# Fitting a nanobody to General stress protein 26

A glutamate on a strand of General stress protein 26, a putative bacterial stress protein, offers a binder both a charged side chain and backbone available for hydrogen bonding. Helices and loops make up much of the surrounding site.

The target sequence: MTDGLLKHRLEKLRDFISEHKLAVIATVEPHYCLPQAAVVGFSIGKHFELYFGTSVYTRKYINIQKNPRVAFVIGWTKGKTVQYEGEAVELTAEEILEYKKNALGDVPSIAKYIHDEEMVFYKVRPKMIKYSDLSVDPWEVFELERFSY

The starting binder, a nanobody: QVQLQESGGGLEQAGDSLRLSCAASGLRVSFFNMGWFRQAPGKEREFVAYISAIDSDTYYTNSVKGRFTISRDNAKNTVYLQMNSLKPEDTAVYYCARQLARADPTNPANVAYWGQGTQVTVSS

A model of the two together, with the target as the first chain:
């Protein structure tokens, strides 16, 4: 893949993901390795990281403690979607504030709970992101595993 | 607001036993990965033991396996390190830690909160 094509695809991908405030997260139940899904609010970072928080009482918290591999679906209308696979890394309150200074107003639920000791915040490092647009002919589908050029 | 207060350190003879306690406030120890690290004079802080948040799985550095036991009492919001068969090389300041959920729990950089430390000295 040329660097020009990669740049174009990364820009399209960022534009699409940035239009969304909610995603479906998939996590793995640790005893039987069962898939489990939930809605989360998120924001996207400079290197295609996702940032989200969850309470310690949720199944996704319990699952991530044992298996940090997660997947997201971002967007599911008008024939367009992103499938995002990555690895979750817990952040301190100071780290999430540093990464999201200019974006705190974009994700009020994260800003509201950042000092709640029963909330945990994650950065997700992307491993693979797939974009699909089935509203055009031919369909536009691509997968990326490199997130810089 | 999070505070981890270690206690139970002291001077012991080789072969003796000692129990360290870590009383937590501002967090519930049952929800988090908790650990013990130690720092001997002139050395880097090193991993000793870890107890996981979900299933209370335990992990130990090789030099303490079979001698040390990490546990927690959720009702007392306290983490323990039972140290049996003490050796002079166990001499160190022992630190309680609330660990981040990251790939390497033995790395001190992956600790969210440290206690103040308690001295353990083992003479031959």
């Amino acid at each position: 893949m040329t660097d020009g094509l990669l740049k174009h695809r990364l820009e399209k991908l960022r534009d699409f993901i940035s239009e969304h405030k909610l995603a479906v997260i998939a996590t793995v139940e640790p005893h039987y390795c069962l898939p489990q899904a939930a809605v989360v609010g998120f924001s996207i970072g400079k290197h295609f990281e996702l940032y989200f928080g969850t309470s310690v009482y949720t199944r996704k918290y319990i699952n991530i403690q044992k298996n940090p591999r997660v997947a997201f679906v971002i967007g599911w209308t008008k024939g367009k979607t992103v499938q995002y696979e990555g690895e979750a890394v817990e952040l301190t309150a100071e780290e999430i504030l540093e990464y999201k200074k200019n974006a705190l107003g974009d994700v009020p639920s994260i800003a509201k709970y950042i000092h709640d000791e029963e909330m945990v915040f994650y950065k997700v490092r992307p491993k693979m992101i797939k974009y699909s647009d089935l509203s055009v002919d031919p369909w536009e589908v691509f997968e990326l595993e490199r997130f810089s050029y | 607001q999070v505070q981890l207060q270690e206690s139970g350190g002291g001077l012991e003879q080789a072969g003796d036993s000692l129990r360290l306690s870590c009383a937590a406030s501002g967090l519930r120890v049952s929800f988090f990965n908790m650990g013990w690290f130690r720092q001997a004079p002139g050395k880097e802080r090193e991993f000793v033991a870890y107890i996981s948040a979900i299933d209370s799985d335990t992990y130990y550095t090789n030099s303490v396996k079979g001698r040390f036991t990490i546990s927690r009492d959720n009702a007392k919001n306290t983490v323990y390190l039972q140290m049996n068969s003490l050796k002079p090389e166990d001499t160190a300041v022992y630190y309680c830690a609330r660990q981040l959920a990251r790939a390497d729990p033995t790395n001190p950089a992956n600790v969210a909160y440290w206690g103040q430390g308690t001295q353990v000295t083992v003479s031959s």

Every structure and binding outcome here comes from computation rather than measurement. Numbering runs sequentially along each chain and follows no antibody scheme.

That glutamate is Glu90, and the binder meets it with its third binding loop, CDR3. CDR1 lies against target Val56 and Tyr57, while CDR2 pairs with target Lys66. Each variant edits the baseline, meaning the best binder so far.

## CDR1 and the approach to Glu90

What does Gly26Lys/Arg28Trp do in CDR1? Computed binding goes down sharply. In the baseline, Gly26 grazes target Glu117, while Arg28 hydrogen-bonds to target Tyr57 and forms a salt bridge with Glu118. The variant cannot be placed reliably. Tryptophan could not keep that charge pair, but either edit may be responsible.

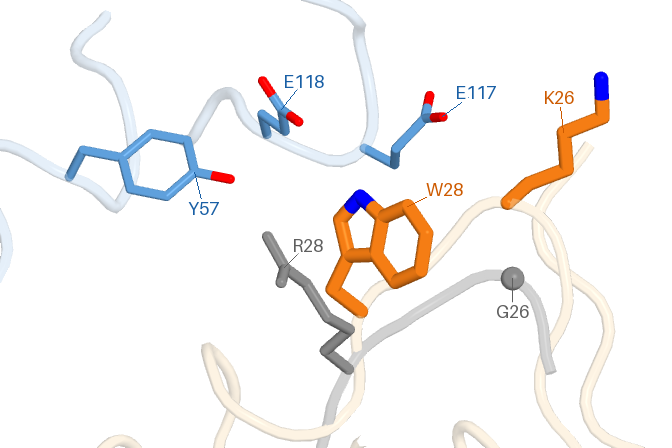
Arg28Trp and Gly26Lys near target Tyr57, Glu117 and Glu118, with old side chains gray, new ones orange and target residues blue. The close-ups each come from a single predicted structure, whose polar contacts are dashed; a bond that most other predictions lack is treated as absent in the text.

How does Phe31Val/Ala101Ile fare? It is predicted to be damaging. The binder's Phe31 rests against target Val56 and Tyr57, and its Ala101 bonds through the backbone to Glu90. The new arrangement is uncertain, though valine may cover too little surface, or branched isoleucine may crowd the backbone pairing.

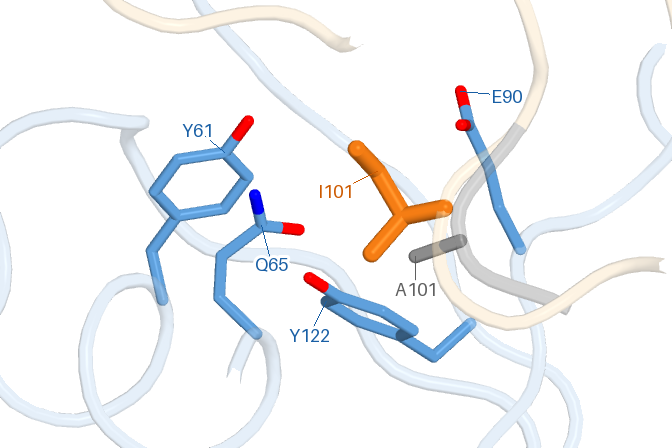
Ala101Ile among target Tyr61, Gln65, Glu90 and Tyr122.

And what of two small polar residues, Phe31Ser/Arg98Asn? Computed binding drops steeply, leaving no dependable model of the complex. The edits remove both the ring that covers target Val56 and Tyr57 and the CDR3 charge that pairs with Glu90. Either loss could matter.

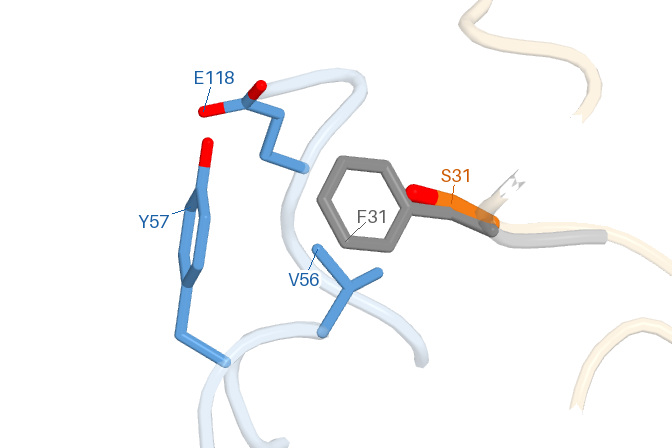
Phe31Ser, laid onto the earlier pose, beside target Val56, Tyr57 and Glu118.

What follows from Gln99His/Ala101Asn in CDR3? The pair is predicted to be tolerated, with essentially no change. Binder position 99 only brushes target Glu90 either way. Asn101 keeps the backbone bonds to Glu90 and adds a hydrogen bond to target Gln65. However, binder Arg102 now lies near the target's positive Lys123 and Arg125, which may offset the gain. The starting design remains the baseline.

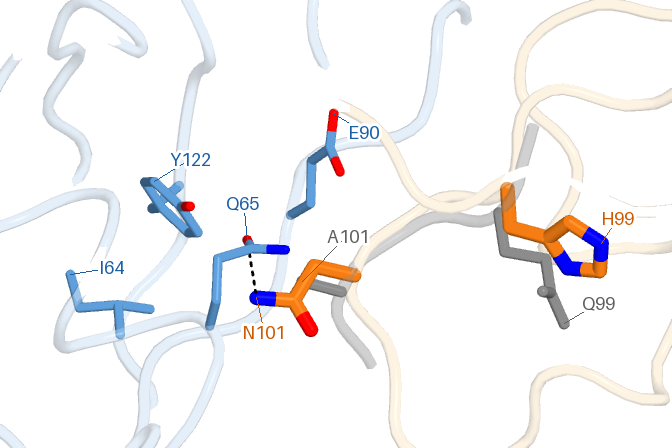
Ala101Asn and Gln99His with target Ile64, Gln65, Glu90 and Tyr122.

## CDR3 along the strand

What happens with Ser52Met/Ala103Arg? Computed binding goes up, and this variant becomes the baseline. Neither original residue has a steady contact. Met52 in CDR2 just reaches target Gln65, whereas Arg103 lies against target Val89 and Thr92, hydrogen-bonds to the Glu90 backbone and forms a salt bridge with Glu95, despite nearby Lys123 and Arg125.

Binder Arg102 gives up those same polar contacts and turns to target Pro68 and the Gln65 backbone. This wider reach of CDR3 plausibly explains the gain, although the two edits are not tested separately.

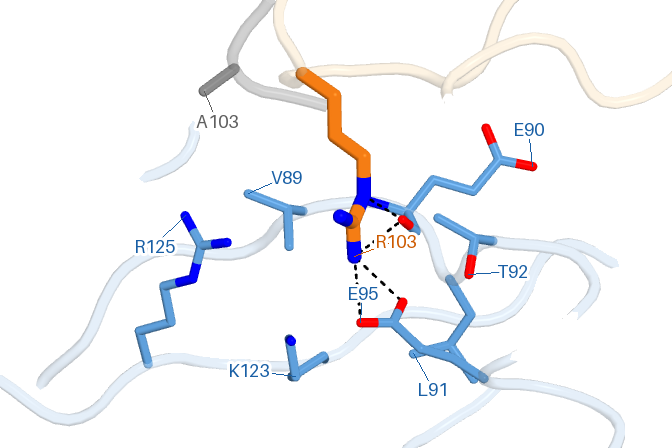
Ala103Arg, with the old binder laid onto the new pose, near target Val89, Glu90, Thr92, Glu95, Lys123 and Arg125.

Where does Leu100Pro/Arg103Phe lead? It is predicted to be severely damaging. Baseline Leu100 sits against target Glu90, Leu91 and Thr92, and the variant has no trustworthy placement to compare. Proline may distort the loop, and phenylalanine cannot supply the hydrogen bond or salt bridge of Arg103.

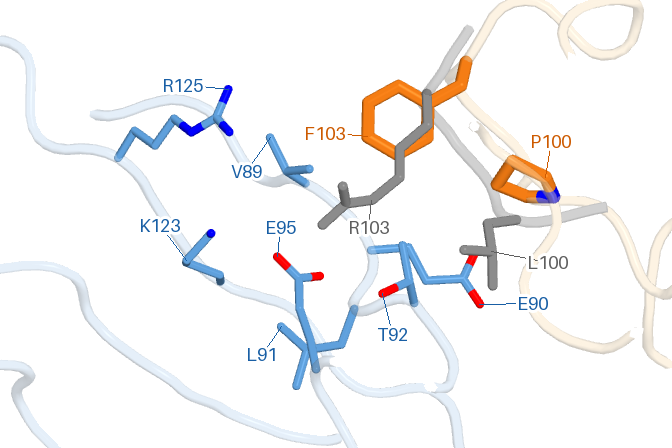
Arg103Phe and Leu100Pro along target Val89 to Thr92, with Glu95, Lys123 and Arg125.

What about the positions in between, with Ala101Pro/Arg102Phe? Computed binding goes far down, and the binding geometry is unresolved. Proline lacks an amide hydrogen, so it may disrupt the backbone pairing of Ala101 with target Glu90. Phenylalanine might still cover target Pro68 and Val89, but its ring cannot replace the hydrogen bond from Arg102 to the Gln65 backbone.

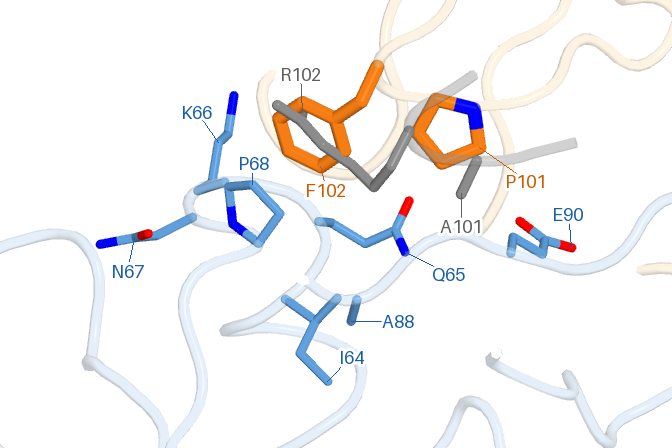
Arg102Phe and Ala101Pro near target Ile64 to Pro68, Ala88 and Glu90.

How does the interface respond to Gly26Lys/Leu100His? The predicted damage is large, and no reliable pose emerges. Polar histidine may fit the target's Glu90 to Thr92 stretch less well than leucine does. Yet Gly26Lys also appears in an earlier steep decline, so losing the flexible glycine near target Glu117 may contribute.

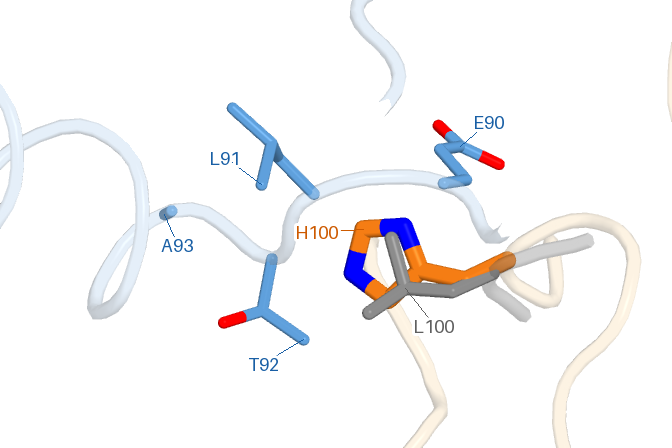
Leu100His beside target Glu90, Leu91, Thr92 and Ala93.

## The Val56 and Tyr57 loop

What does Gly26Glu/Phe31Thr bring? Computed binding goes down. Binder position 26 still only skims target Glu117. Thr31 preserves the backbone hydrogen bond to target Tyr61 but loses the packing against Val56 and Tyr57. Variants with valine, serine and threonine here all fall behind, suggesting that the ring matters, though each carries a second edit.

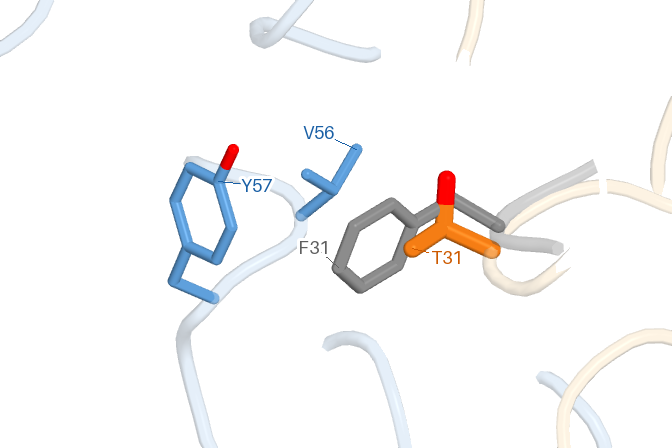
Phe31Thr next to target Val56 and Tyr57.

Which way does Arg28Leu/Ile54Ser move things? It is predicted to be damaging. Leu28 hardly reaches target Tyr57, giving up arginine's packing and hydrogen bond there, along with the Glu118 salt bridge. In CDR2, Ser54 exchanges a glancing contact with target Gln65 for packing against Lys66. The losses in CDR1 seem the likelier cause.

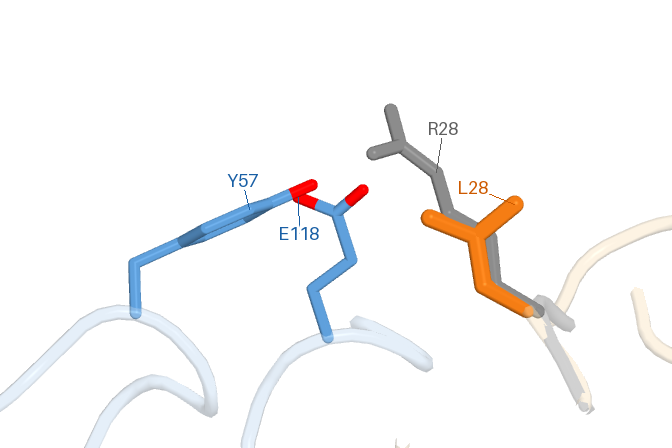
Arg28Leu with target Tyr57 and Glu118.

## The flanking helices and nearby loops

What comes of Ile54Val/Arg102Asn? The pair is predicted to be advantageous, and both edits join the baseline. Val54 settles against target Ile62 and Gln65, where isoleucine only grazed Gln65. Asn102 stays against target Pro68 and Val89, but hydrogen-bonds to the backbones of Ile64 and Ala88 in place of Gln65. A short amide appears well suited to bridging helix and strand, although the valine may share the credit.

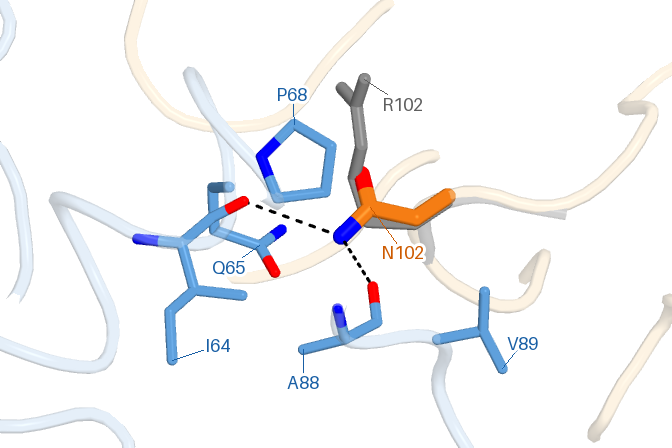
Arg102Asn among target Ile64, Gln65, Pro68, Ala88 and Val89.

How about Arg28Gln/Leu100Arg? Computed binding goes down. Arg28 hydrogen-bonds to target Tyr57 in this baseline, and Gln28 bonds to both Tyr57 and Glu118. Arg100 retains leucine's packing against target Glu90 and Thr92 and adds a bond to the Leu91 backbone. These contacts do not explain the decline, and extra hydrogen bonds are no guarantee of improvement.

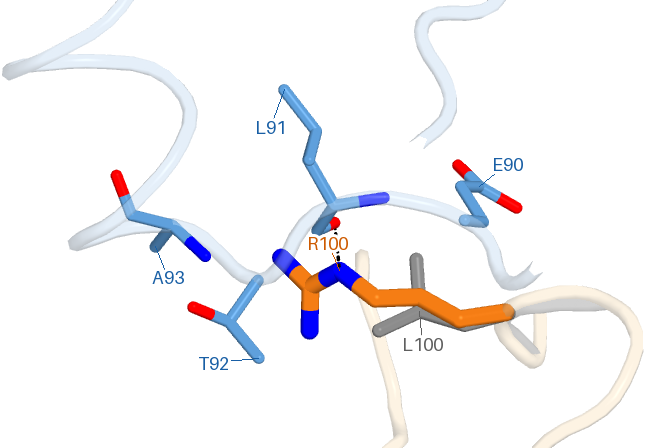
Leu100Arg alongside target Glu90, Leu91, Thr92 and Ala93.

What if two alanines grow, as in Ala53Val/Ala112Tyr? Computed binding goes up, giving a new baseline. Ala112 has no lasting contact, but Tyr112 lies across target Thr92, Ala93 and Ile96, where its broad ring probably buries additional surface. Position 53 stays marginal, now brushing target Ile62 as well as Gln65.

Its CDR2 neighbors change partners too. Val54 trades target Ile62 for Pro30, and Asp55 leaves its salt bridge with target Lys66 to pack against and hydrogen-bond with His31. Either loop could supply the gain.

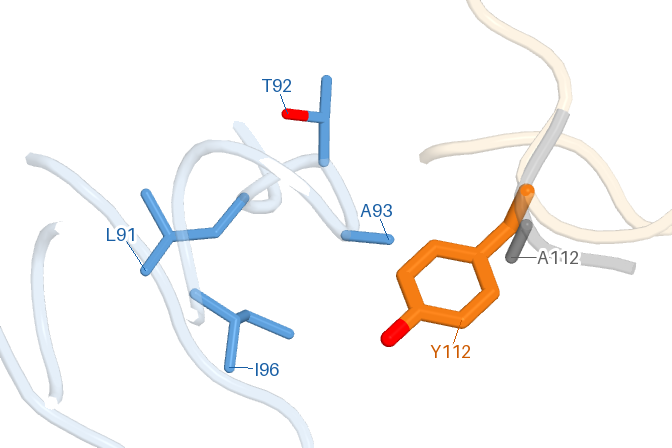
Ala112Tyr by target Leu91, Thr92, Ala93 and Ile96.

What is the effect of Leu100Asn/Ala101Arg? It is predicted to be strongly damaging. Asn100 keeps only faint contact with target Glu90 and Thr92. Arg101 reaches target Gln65 and still bonds to Glu90, but the backbone-to-backbone pairing disappears. Binder Val54, Asn102 and Tyr112 also lose packing against Gln65, Val89 and Ala93, respectively, suggesting that a local misfit loosens the wider interface.

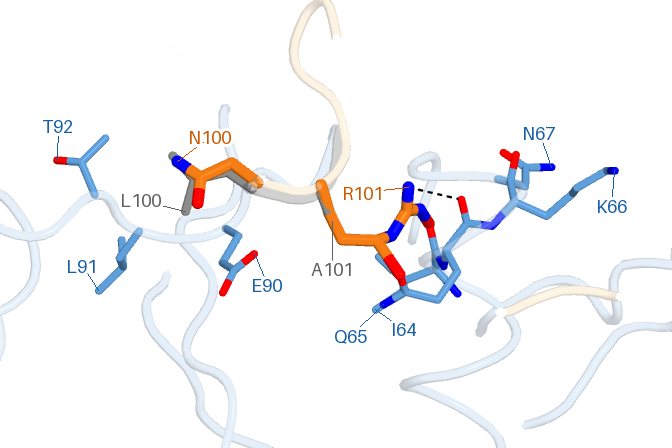
Ala101Arg and Leu100Asn with target Ile64 to Asn67 and Glu90 to Thr92.

And if Asp55Asn/Arg98Leu removes two charges? Computed binding falls sharply, and the baseline stands. The variant's placement is too uncertain to read. Asparagine could in principle still hydrogen-bond to target His31, whereas leucine cannot form the Glu90 salt bridge. Both variants lacking Arg98 fare very poorly, which points to that bridge without isolating it.

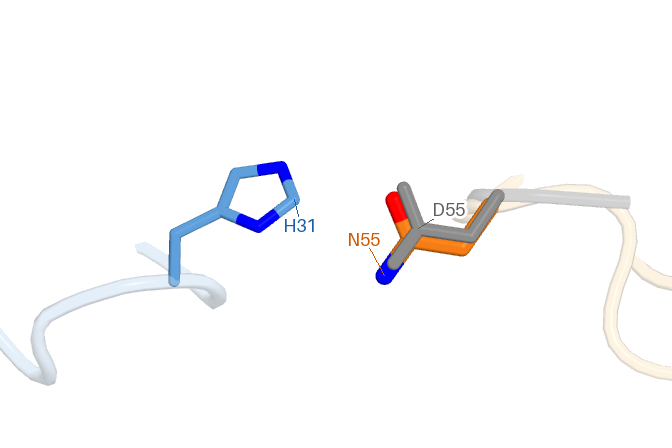
Asp55Asn beside target His31.

## The whole interface

The best design carries Ser52Met/Ala53Val/Ile54Val/Arg102Asn/Ala103Arg/Ala112Tyr. Its computed binding is far better than that of the start, and its interface is modelled with confidence.

Its sequence: QVQLQESGGGLEQAGDSLRLSCAASGLRVSFFNMGWFRQAPGKEREFVAYIMVVDSDTYYTNSVKGRFTISRDNAKNTVYLQMNSLKPEDTAVYYCARQLANRDPTNPANVYYWGQGTQVTVSS

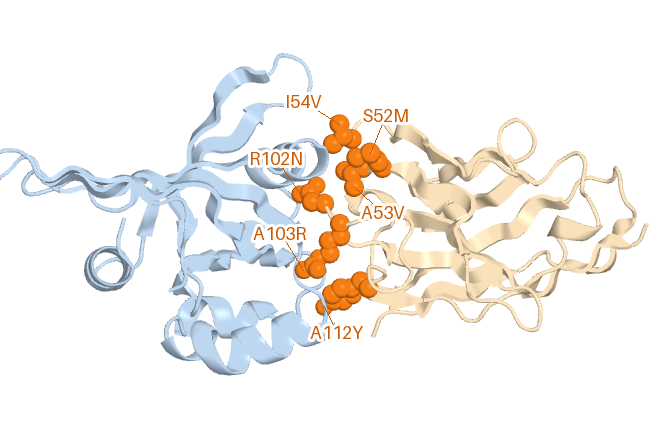
The final complex, with the target pale blue, the binder pale orange and side chains that differ from the start as orange spheres.

What, then, does this target want? The predictions favor a CDR3 fitted around target Glu90, with a positive Arg98 for its charge, a nonpolar Leu100 alongside and an intact backbone pairing at position 101, which alanine and asparagine both allow. They also favor a short amide at binder position 102 to reach exposed target backbone, an arginine at 103 to meet target Glu95, and an aromatic ring at 112 over target Thr92, Ala93 and Ile96.

On the flanks, the favored binder keeps aromatic Phe31 against target Val56 and Tyr57, and positive Arg28 by Tyr57 and Glu118. Its CDR2 offers compact Val54 for packing, with Asp55 and Asp57 facing target His31 and Lys66.

The predictions discourage proline at binder positions 100 and 101, polar replacements for Leu100, bulky residues at 101, small ones at 31, and replacing Gly26, Arg28 or Arg98. Because every edit comes with a partner, each of these single-position preferences remains an inference.